# Antibody edits against a DUF5659 domain-containing protein

The target is a DUF5659 domain-containing protein, and the binder is an antibody Fv with a heavy chain (H:) and a light chain (L:), each numbered sequentially.

Target sequence: MNNKESKVIVTDKTQLIYLTSKGIKPNDVNRVGNQVQVTYNYDEYFKKANLDFMTDSQFKDYRMAEKTVEQLLRTTI

Starting design: VH: QVQLVQSGAEVKKPGASVKVSCKASGYTSNFYFIHWVRQAPGQGLEWIGEFLILTPLTNYNEKFKSKATMTVDTSTNTAYMELSSLRSEDTAVYYCASEHLDDSSGALDYWGQGTLVTVSS VL: DIQMTQSPSSLSASVGDRVTITCSASSSISYVYWYQQKPGKAPKLLIYDTSKLASGVPSRFSGSGSGTDYTFTISSLQPEDIATYYCQQLYGNYLTFGQGTKVEIK

Backbone model:
């Protein structure tokens, strides 16, 4: 069933940066408590960019590297 | 190193407008807010609004929605705040400050040096 | 919408004294942030997430609290601590500062 608002919330930094690099325009930003939530239209442009993000091996490699660096920073202090 | 460098002091007459700039450098991503905060002489800190650089989306303090307009030029990493219809009570130091959402969410961890805007007739 | 009421508005203490500043929120919040501002300078973050020291901040500074009541403490006041201190909250889409506390040395 298509959601009649056809919107999606994104909170992941790497995903937000990727969507921005592809020219996908957000609707709004809100804070729920301390969490920042960015809302997008769930249209064909968003769907394609998001699919590319999820399947792109370069971004998979980037995301794995990002987690490794986060772990390294936590353990080296 | 993260730095916020603001434009120089301004002297304006009542009714004029002013545009203050805040050039950001040293950030590793566009996932941060720039906040604008003012401080009238001898007074406390007053939040004007926030601007999410990545998107660019804004949230304003309701008091300032008709006074301030925040924009960004992402090609130069420069945030701007324009103040319209200046009055003498708008005389203040205007700060930009950044909020990183990766680690210090909610905190204004880096501040510009401030821009004095003086409104006098 | 959440107001932060800071107390006291000013205080005077001797070097070595323990100094306590309180900040009360008009409704429950998750975290408070504390700033030091010296005359003619931009504010500097001291405490984030209620109790965590910002990088390079001396351990004599501390913070605590929850819900609506938050406390900032200088365990042993030093001459360089002359400043105005501000609490701040950012819960939801609205950031507010306390009114400030001016700290002086006797």
């Amino acid at each position: 069933m298509n959601n009649k608002e056809s919107k999606v919330i994104v909170t992941d930094k790497t995903q937000l940066i990727y969507l921005t690099s592809k020219g996908i325009k957000p609707n709004d930003v809100n804070r729920v408590g301390n969490q920042v939530q960015v809302t997008y239209n769930y249209d064909e442009y968003f769907k394609k960019a998001n699919l590319d993000f999820m399947t792109d091996s370069q971004f998979k490699d980037y995301r794995m590297a990002e987690k490794t660096v986060e772990q390294l920073l936590r353990t080296t202090i | 190193q993260v730095q916020l460098v603001q434009s120089g002091a301004e002297v304006k007459k009542p009714g004029a407008s002013v545009k203050v700039s805040c050039k950001a450098s040293g950030y590793t991503s566009n996932f941060y807010f720039i906040h604008w905060v003012r401080q009238a002489p001898g007074q406390g800190l007053e939040w004007i609004g926030e601007f999410l650089i990545l998107t660019p989306l804004t949230n304003y303090n309701e008091k300032f929605k008709s006074k301030a307009t925040m924009t960004v030029d992402t090609s130069t990493n420069t945030a701007y705040m324009e103040l319209s219809s200046l009055r003498s009570e708008d005389t203040a130091v205007y700060y930009c400050a950044s909020e990183h959402l990766d680690d210090s969410s909610g905190a204004l961890d880096y501040w510009g040096q401030g821009t004095l805007v003086t409104v006098s007739s | 919408d959440i107001q932060m009421t800071q107390s006291p508005s000013s205080l005077s203490a001797s070097v070595g004294d323990r100094v306590t500043i309180t900040c009360s929120a008009s409704s429950s919040i998750s975290y408070v942030y504390w700033y030091q501002q010296k005359p003619g300078k931009a504010p500097k973050l001291l405490i984030y997430d209620t109790s965590k020291l910002a990088s390079g901040v001396p351990s004599r500074f501390s913070g605590s609290g929850s819900g609506t009541d938050y406390t900032f403490t200088i365990s042993s006041l030093q001459p360089e601590d002359i400043a105005t201190y501000y609490c701040q909250q950012l819960y939801g889409n609205y950031l507010t500062f306390g009114q400030g506390t001016k700290v002086e040395i006797k």

Every structure and every outcome below was computed, as an estimate of interface quality; nothing here has been confirmed by experiment.

## Round 1: L:Y91L

L:Y91 sits in CDR-L3, and this edit replaced its aromatic, hydroxyl-bearing side chain with the smaller, purely aliphatic one of leucine. Predicted binding was essentially unchanged, so the starting design remained the running best.

The contacts cannot explain this result. Neither the starting design nor the variant was placed against the target with any confidence, so there was no dependable interface in which to compare the two side chains. The round says little about whether this position prefers an aromatic or an aliphatic residue.

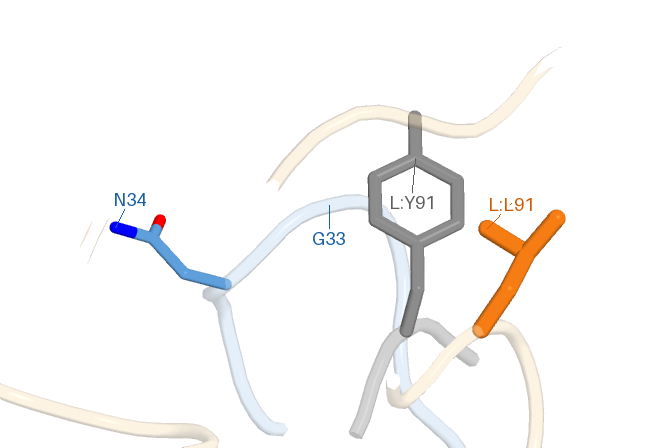
Close-up of L:Y91L, with the old side chain in gray, the new one in orange and the target's G33 and N34 in blue. Only one of the repeated predictions is pictured each time, with dashes for its possible hydrogen bonds; the text counts only contacts that most of the models share.

## Round 2: H:S29D

H:S29 lies in CDR-H1. The edit exchanged a small, neutral, polar serine for a negatively charged aspartate. It is predicted to boost binding, and H:S29D became part of the running best.

Before the edit, the model gave no reliable placement, so serine's role at the interface is unknown. Afterwards, H:D29 formed a salt bridge with the target's K13 and also rested against it. The likely reason for the gain is charge: aspartate offers a negative partner to a positive lysine, which serine cannot do.

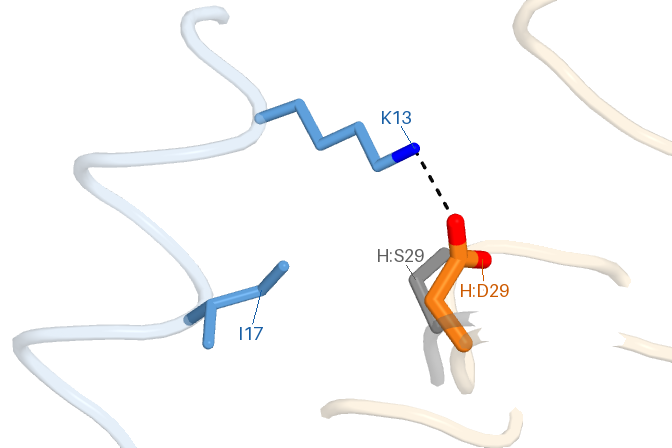
Close-up of H:S29D with the target's K13 and I17.

## Round 3: H:T58A

H:T58 is in CDR-H2. Changing it to alanine removed the hydroxyl and left only a small methyl side chain. Predicted binding was stronger, and H:T58A joined the running best.

The contacts do not show why. Threonine had no lasting contact with the target, and alanine had none either. Any benefit must therefore be indirect, and the model does not reveal its source. The useful point is that a position can influence a prediction without touching the target.

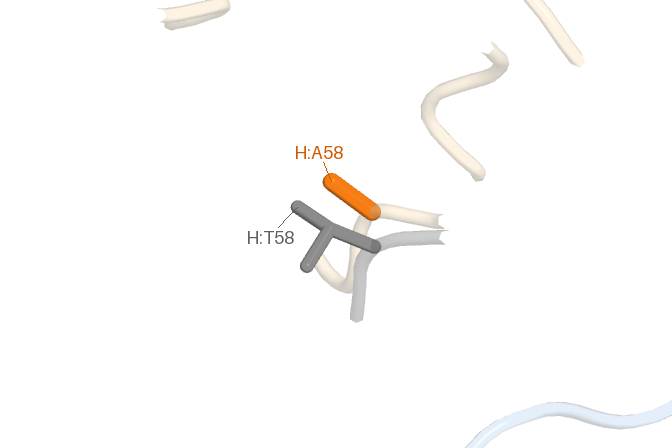
Close-up of H:T58A, where no target residue is close enough to be drawn.

## Round 4: H:E50K and H:S104G

Two edits were made together. In CDR-H2, H:E50K turned a negative side chain into a positive one; in CDR-H3, H:S104G removed a small polar side chain. The pair was strongly disfavored by the calculation, and the running best was kept.

In the running best, H:E50 made a salt bridge with the target's R31, while H:S104 had no lasting contact. With both edits in place, the model no longer found a believable binding arrangement. Putting lysine opposite arginine would be expected to replace attraction with repulsion, a plausible part of the loss. Glycine can also make a loop more flexible, however, and no variant separated the two edits, so the blame cannot be assigned.

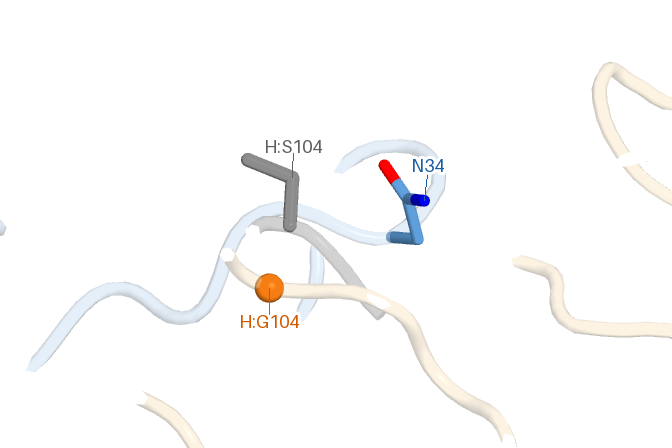
Close-up of H:S104G, with the variant laid onto the earlier design's pose, and the target's N34.

## Round 5: L:N93D

L:N93 is in CDR-L3. The edit kept the side chain's size nearly constant but swapped a neutral amide for a negatively charged carboxylate. It is expected to hurt binding, so asparagine stayed in the running best.

L:N93 had hydrogen-bonded to the target's N30, packed against it, and hydrogen-bonded to the backbone of R31. L:D93 kept the packing and the bond to R31's backbone but lost the hydrogen bond to N30. Elsewhere, the backbone of L:G92 gained a hydrogen bond to the backbone of the target's G33, while H:L52 lost its packing against V29. A neutral amide probably suits N30 better than a charged group does, and a nearby arginine was not enough to make the negative charge pay.

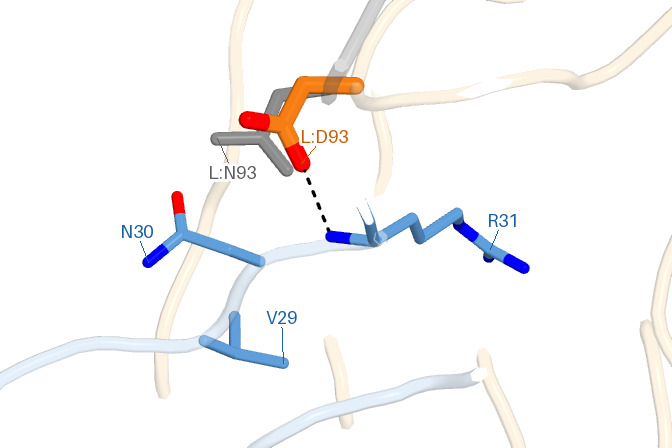
Close-up of L:N93D with the target's V29, N30 and R31.

## Round 6: H:F33I

H:F33 sits in CDR-H1. Isoleucine kept the position hydrophobic but took away the flat aromatic ring. Predicted binding was far weaker, and the running best retained phenylalanine.

H:F33 had lain against the target's R31. With isoleucine, the model lost any clear view of how the two proteins meet, so no replacement contact can be read. The inference is that a broad aromatic surface matters beside this arginine, and that being hydrophobic is not sufficient.

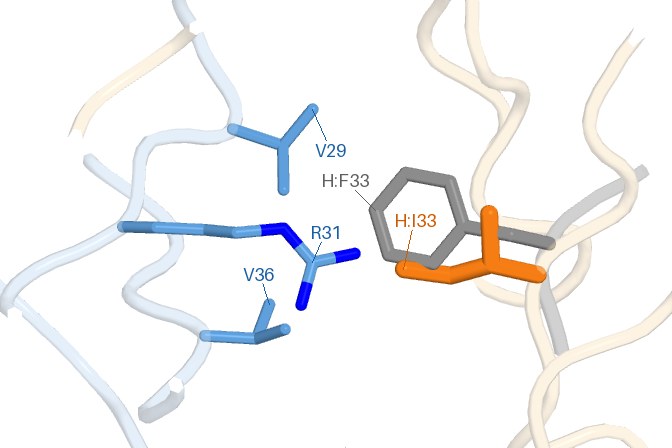
Close-up of H:F33I with the target's V29, R31 and V36.

## Round 7: H:D29E

This round returned to position 29 in CDR-H1, extending the aspartate by one carbon while preserving its negative charge. The longer side chain is predicted to diminish binding, so H:D29 stayed.

H:D29 had paired its charge with the target's K13 and packed against I17. H:E29 still made the salt bridge and now packed against K13, but its own contact with I17 was gone. Around it, H:F31 picked up packing on I17, the backbone of H:L101 gained a hydrogen bond to K13, and L:D49 gained one to N34. Against those gains, H:L54 lost its packing on L16, I17 and T20. Perhaps the extra length disturbed a well-fitted hydrophobic contact nearby; the right charge alone did not preserve the prediction.

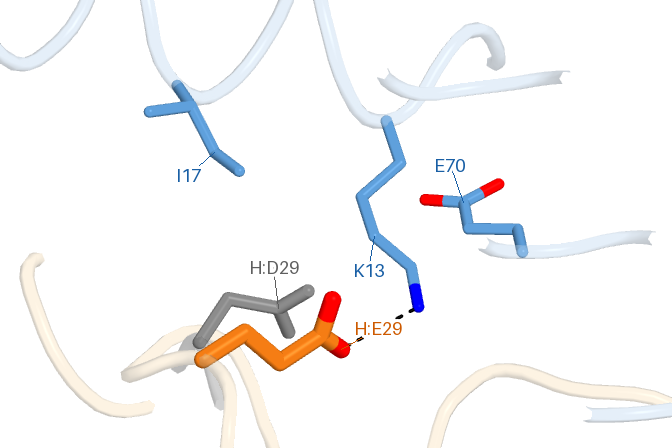
Close-up of H:D29E with the target's K13, I17 and E70.

## Round 8: H:F31Y

H:F31 is also in CDR-H1. Tyrosine retains phenylalanine's ring and adds a hydroxyl. The change is favored by the calculation, and H:F31Y entered the running best.

Both side chains packed against the target's K13 and L16, so the listed contacts do not account for the gain. What can be said is that the aromatic surface was preserved and the added polar group was tolerated. Any direct benefit from the hydroxyl remains a guess.

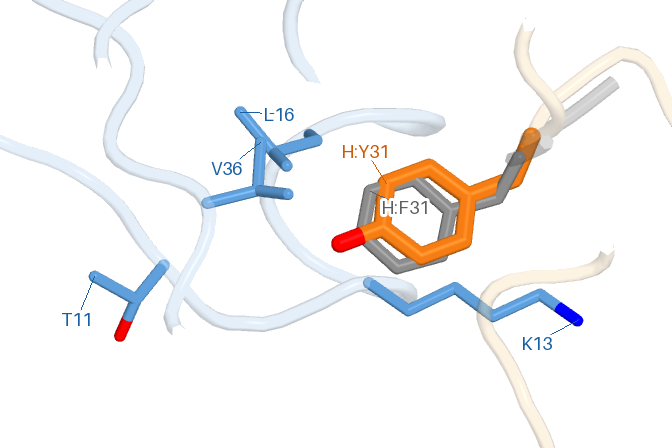
Close-up of H:F31Y with the target's T11, K13, L16 and V36.

## Round 9: H:L57K

H:L57 lies in CDR-H2. The edit replaced a compact hydrophobic side chain with a long, positively charged one. Binding is expected to suffer badly, and leucine remained in the running best.

H:L57 had packed against the target's P26, D28 and V29. H:K57 held on to V29 and gained a hydrogen bond to the backbone of N27, but lost its packing on P26 and D28. Lysine's polar, charged end is probably a poor substitute for leucine in this largely packing-driven contact, and the new hydrogen bond did not make up the difference.

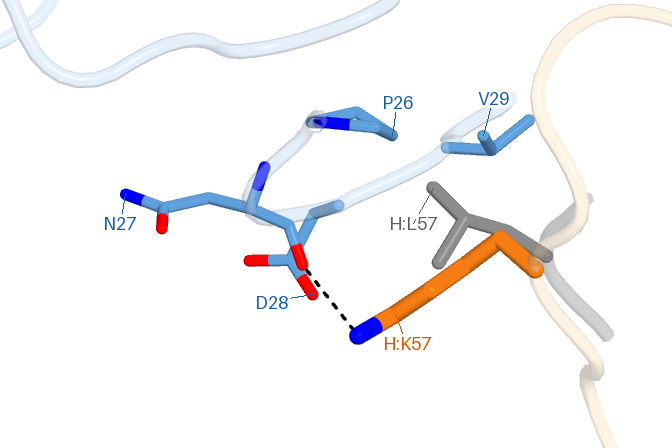
Close-up of H:L57K with the target's P26, N27, D28 and V29.

## Round 10: H:H100N and H:S105P

Both edits fell in CDR-H3. H:H100N exchanged an aromatic ring for a smaller amide, and H:S105P exchanged a flexible polar residue for a rigid one. Together they are predicted to boost binding, and both were carried forward in the running best.

Position 100 had no lasting target contact before or after. At position 105, the serine side chain had hydrogen-bonded to the backbone of the target's N34; proline instead used its own backbone to hydrogen-bond to N34 and packed against it. Proline's rigidity may help hold the loop in place, but the edits were never tested apart, so the credit stays shared.

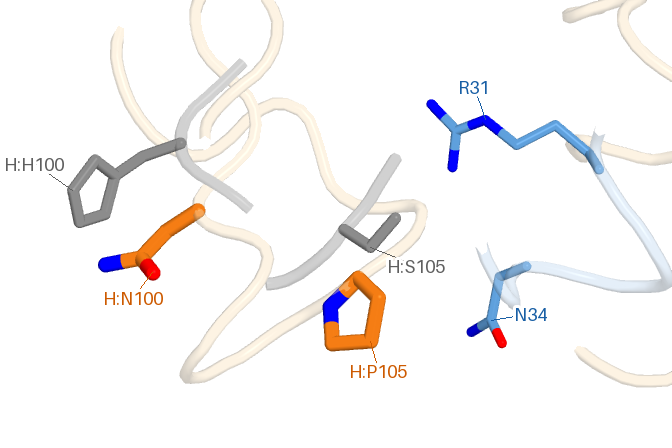
Close-up of H:S105P and H:H100N with the target's R31 and N34.

## Round 11: H:Y31Q

Position 31 in CDR-H1 was changed again, this time from tyrosine to glutamine, a polar side chain with no ring. Predicted binding fell sharply, and H:Y31 was kept.

H:Y31 had packed against the target's K13 and L16. With glutamine, the modelled complex lost its definition and no contact could be trusted. Alongside the earlier phenylalanine and tyrosine results, this suggests that the ring is what the site needs here, and that polarity cannot replace it.

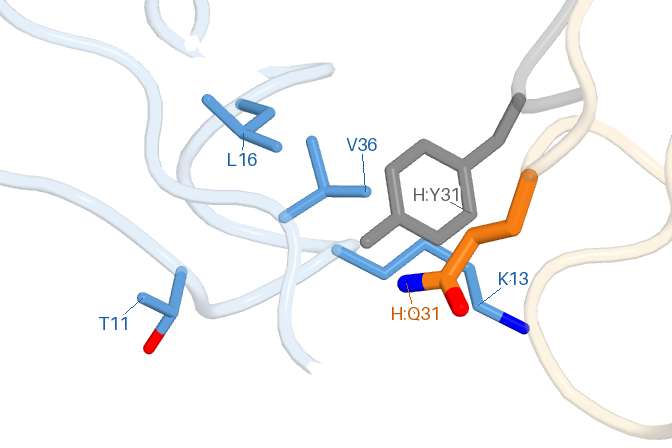
Close-up of H:Y31Q with the target's T11, K13, L16 and V36.

## Round 12: H:T55N

H:T55 is in CDR-H2. Asparagine replaced its methyl and hydroxyl groups with a larger, more polar amide. The edit is disfavored by the calculation, and the running best kept threonine.

H:T55 had packed against the target's P26 and V38; H:N55 kept only P26. Losing threonine's methyl group may make this position less suited to a hydrophobic neighbor such as V38, though one lost contact is thin evidence.

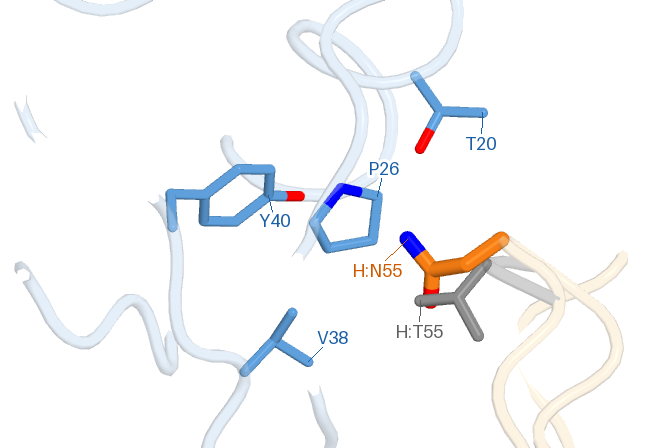
Close-up of H:T55N with the target's T20, P26, V38 and Y40.

## Round 13: H:P56E

Next door in CDR-H2, H:P56E replaced a rigid, neutral proline with a flexible, negatively charged glutamate. Predicted binding was stronger, and H:P56E became part of the running best.

Neither residue had a lasting contact with the target, and the one recorded change was a loss: H:T55 no longer packed on V38. The contacts therefore leave the gain unexplained. They also temper the previous round's reasoning, because losing the V38 contact did not prevent a better prediction here.

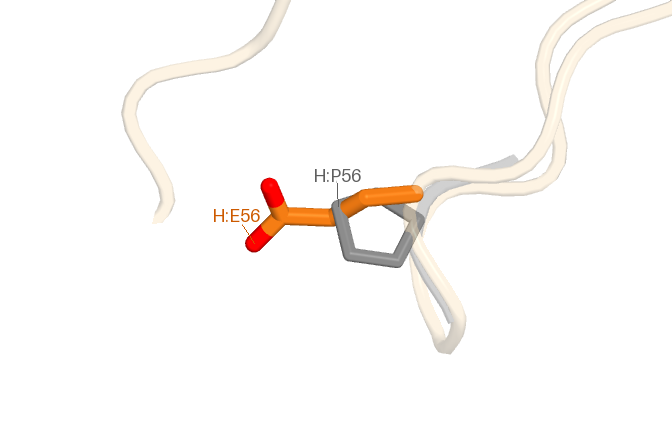
Close-up of H:P56E, where no target residue is close enough to be drawn.

## Round 14: H:E99W

H:E99 sits in CDR-H3. Tryptophan traded its negative charge for a large aromatic surface. Predicted binding was weaker, so glutamate stayed.

H:E99 had formed a salt bridge with the target's R31, whereas H:W99 could only pack against that arginine. The backbone of H:P105 gained a hydrogen bond to R31, but H:D102 lost its packing on K13 and L:Y33 lost its hydrogen bond to N34. The likeliest reading is that aromatic packing did not repay the lost charge pairing at this position.

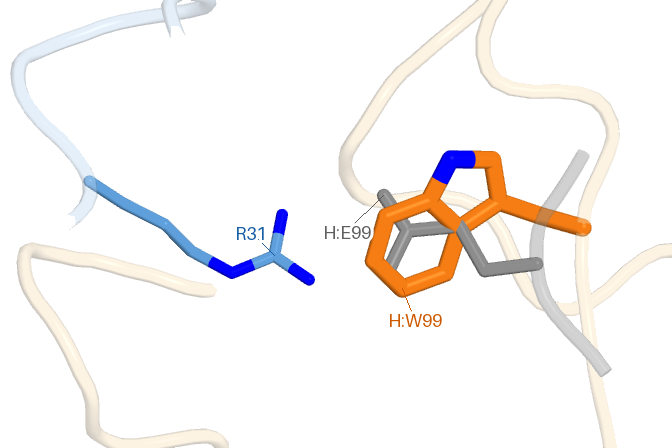
Close-up of H:E99W with the target's R31.

## Round 15: H:D103Y

H:D103 is another CDR-H3 residue. The edit replaced a small, negative side chain with a large aromatic one. The calculation saw no real difference, and the running best stayed as it was.

Neither aspartate nor tyrosine made a lasting contact with the target, which fits the flat result: a new ring has little to offer where it meets nothing.

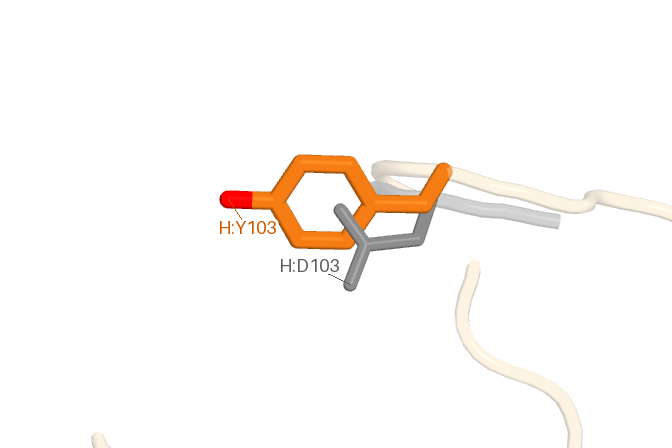
Close-up of H:D103Y, where no target residue is close enough to be drawn.

## The final design

The overall best is the design reached with H:P56E. It carries H:S29D, H:F31Y, H:P56E, H:T58A, H:H100N and H:S105P, and its predicted binding is far stronger than that of the starting design.

Final design: VH: QVQLVQSGAEVKKPGASVKVSCKASGYTDNYYFIHWVRQAPGQGLEWIGEFLILTELANYNEKFKSKATMTVDTSTNTAYMELSSLRSEDTAVYYCASENLDDSPGALDYWGQGTLVTVSS VL: DIQMTQSPSSLSASVGDRVTITCSASSSISYVYWYQQKPGKAPKLLIYDTSKLASGVPSRFSGSGSGTDYTFTISSLQPEDIATYYCQQLYGNYLTFGQGTKVEIK

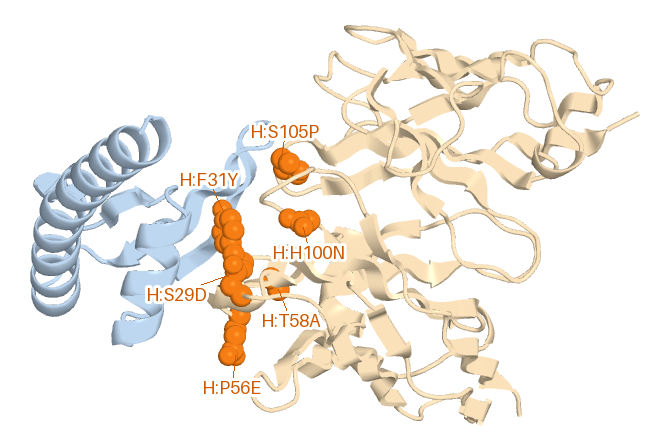
The whole final complex, with the target in pale blue, the binder in pale orange, and the side chains that differ from the start as orange spheres.

## What this target wants from a binder

The predictions favor negative charge facing the target's two basic residues. For K13, H:D29 is the tested choice, and aspartate's shorter reach was preferred to glutamate's; H:D102 also pairs with K13 in the final model. For R31, H:E99 is better supported than tryptophan. H:E50 pairs with R31 too, but its only test was combined with another edit, so avoiding lysine there is sensible rather than proven.

They also favor aromatic rings in CDR-H1. H:31 accepted phenylalanine or tyrosine but not glutamine, and H:33 needed more than isoleucine's bulk.

In CDR-H2, leucine at H:57 suits the surface around P26 and V29, and lysine should be avoided. H:L54 packs on L16, I17 and T20 but was never varied. Threonine is preferred to asparagine at H:55, for reasons still uncertain.

Near N30 and N34, neutral polar contacts do well: keep asparagine at L:93. Proline at H:105 is promising, though its benefit was never separated from that of H:H100N. Finally, H:56 and H:58 improved the predictions without touching the target, so positions beyond the direct contacts deserve testing too.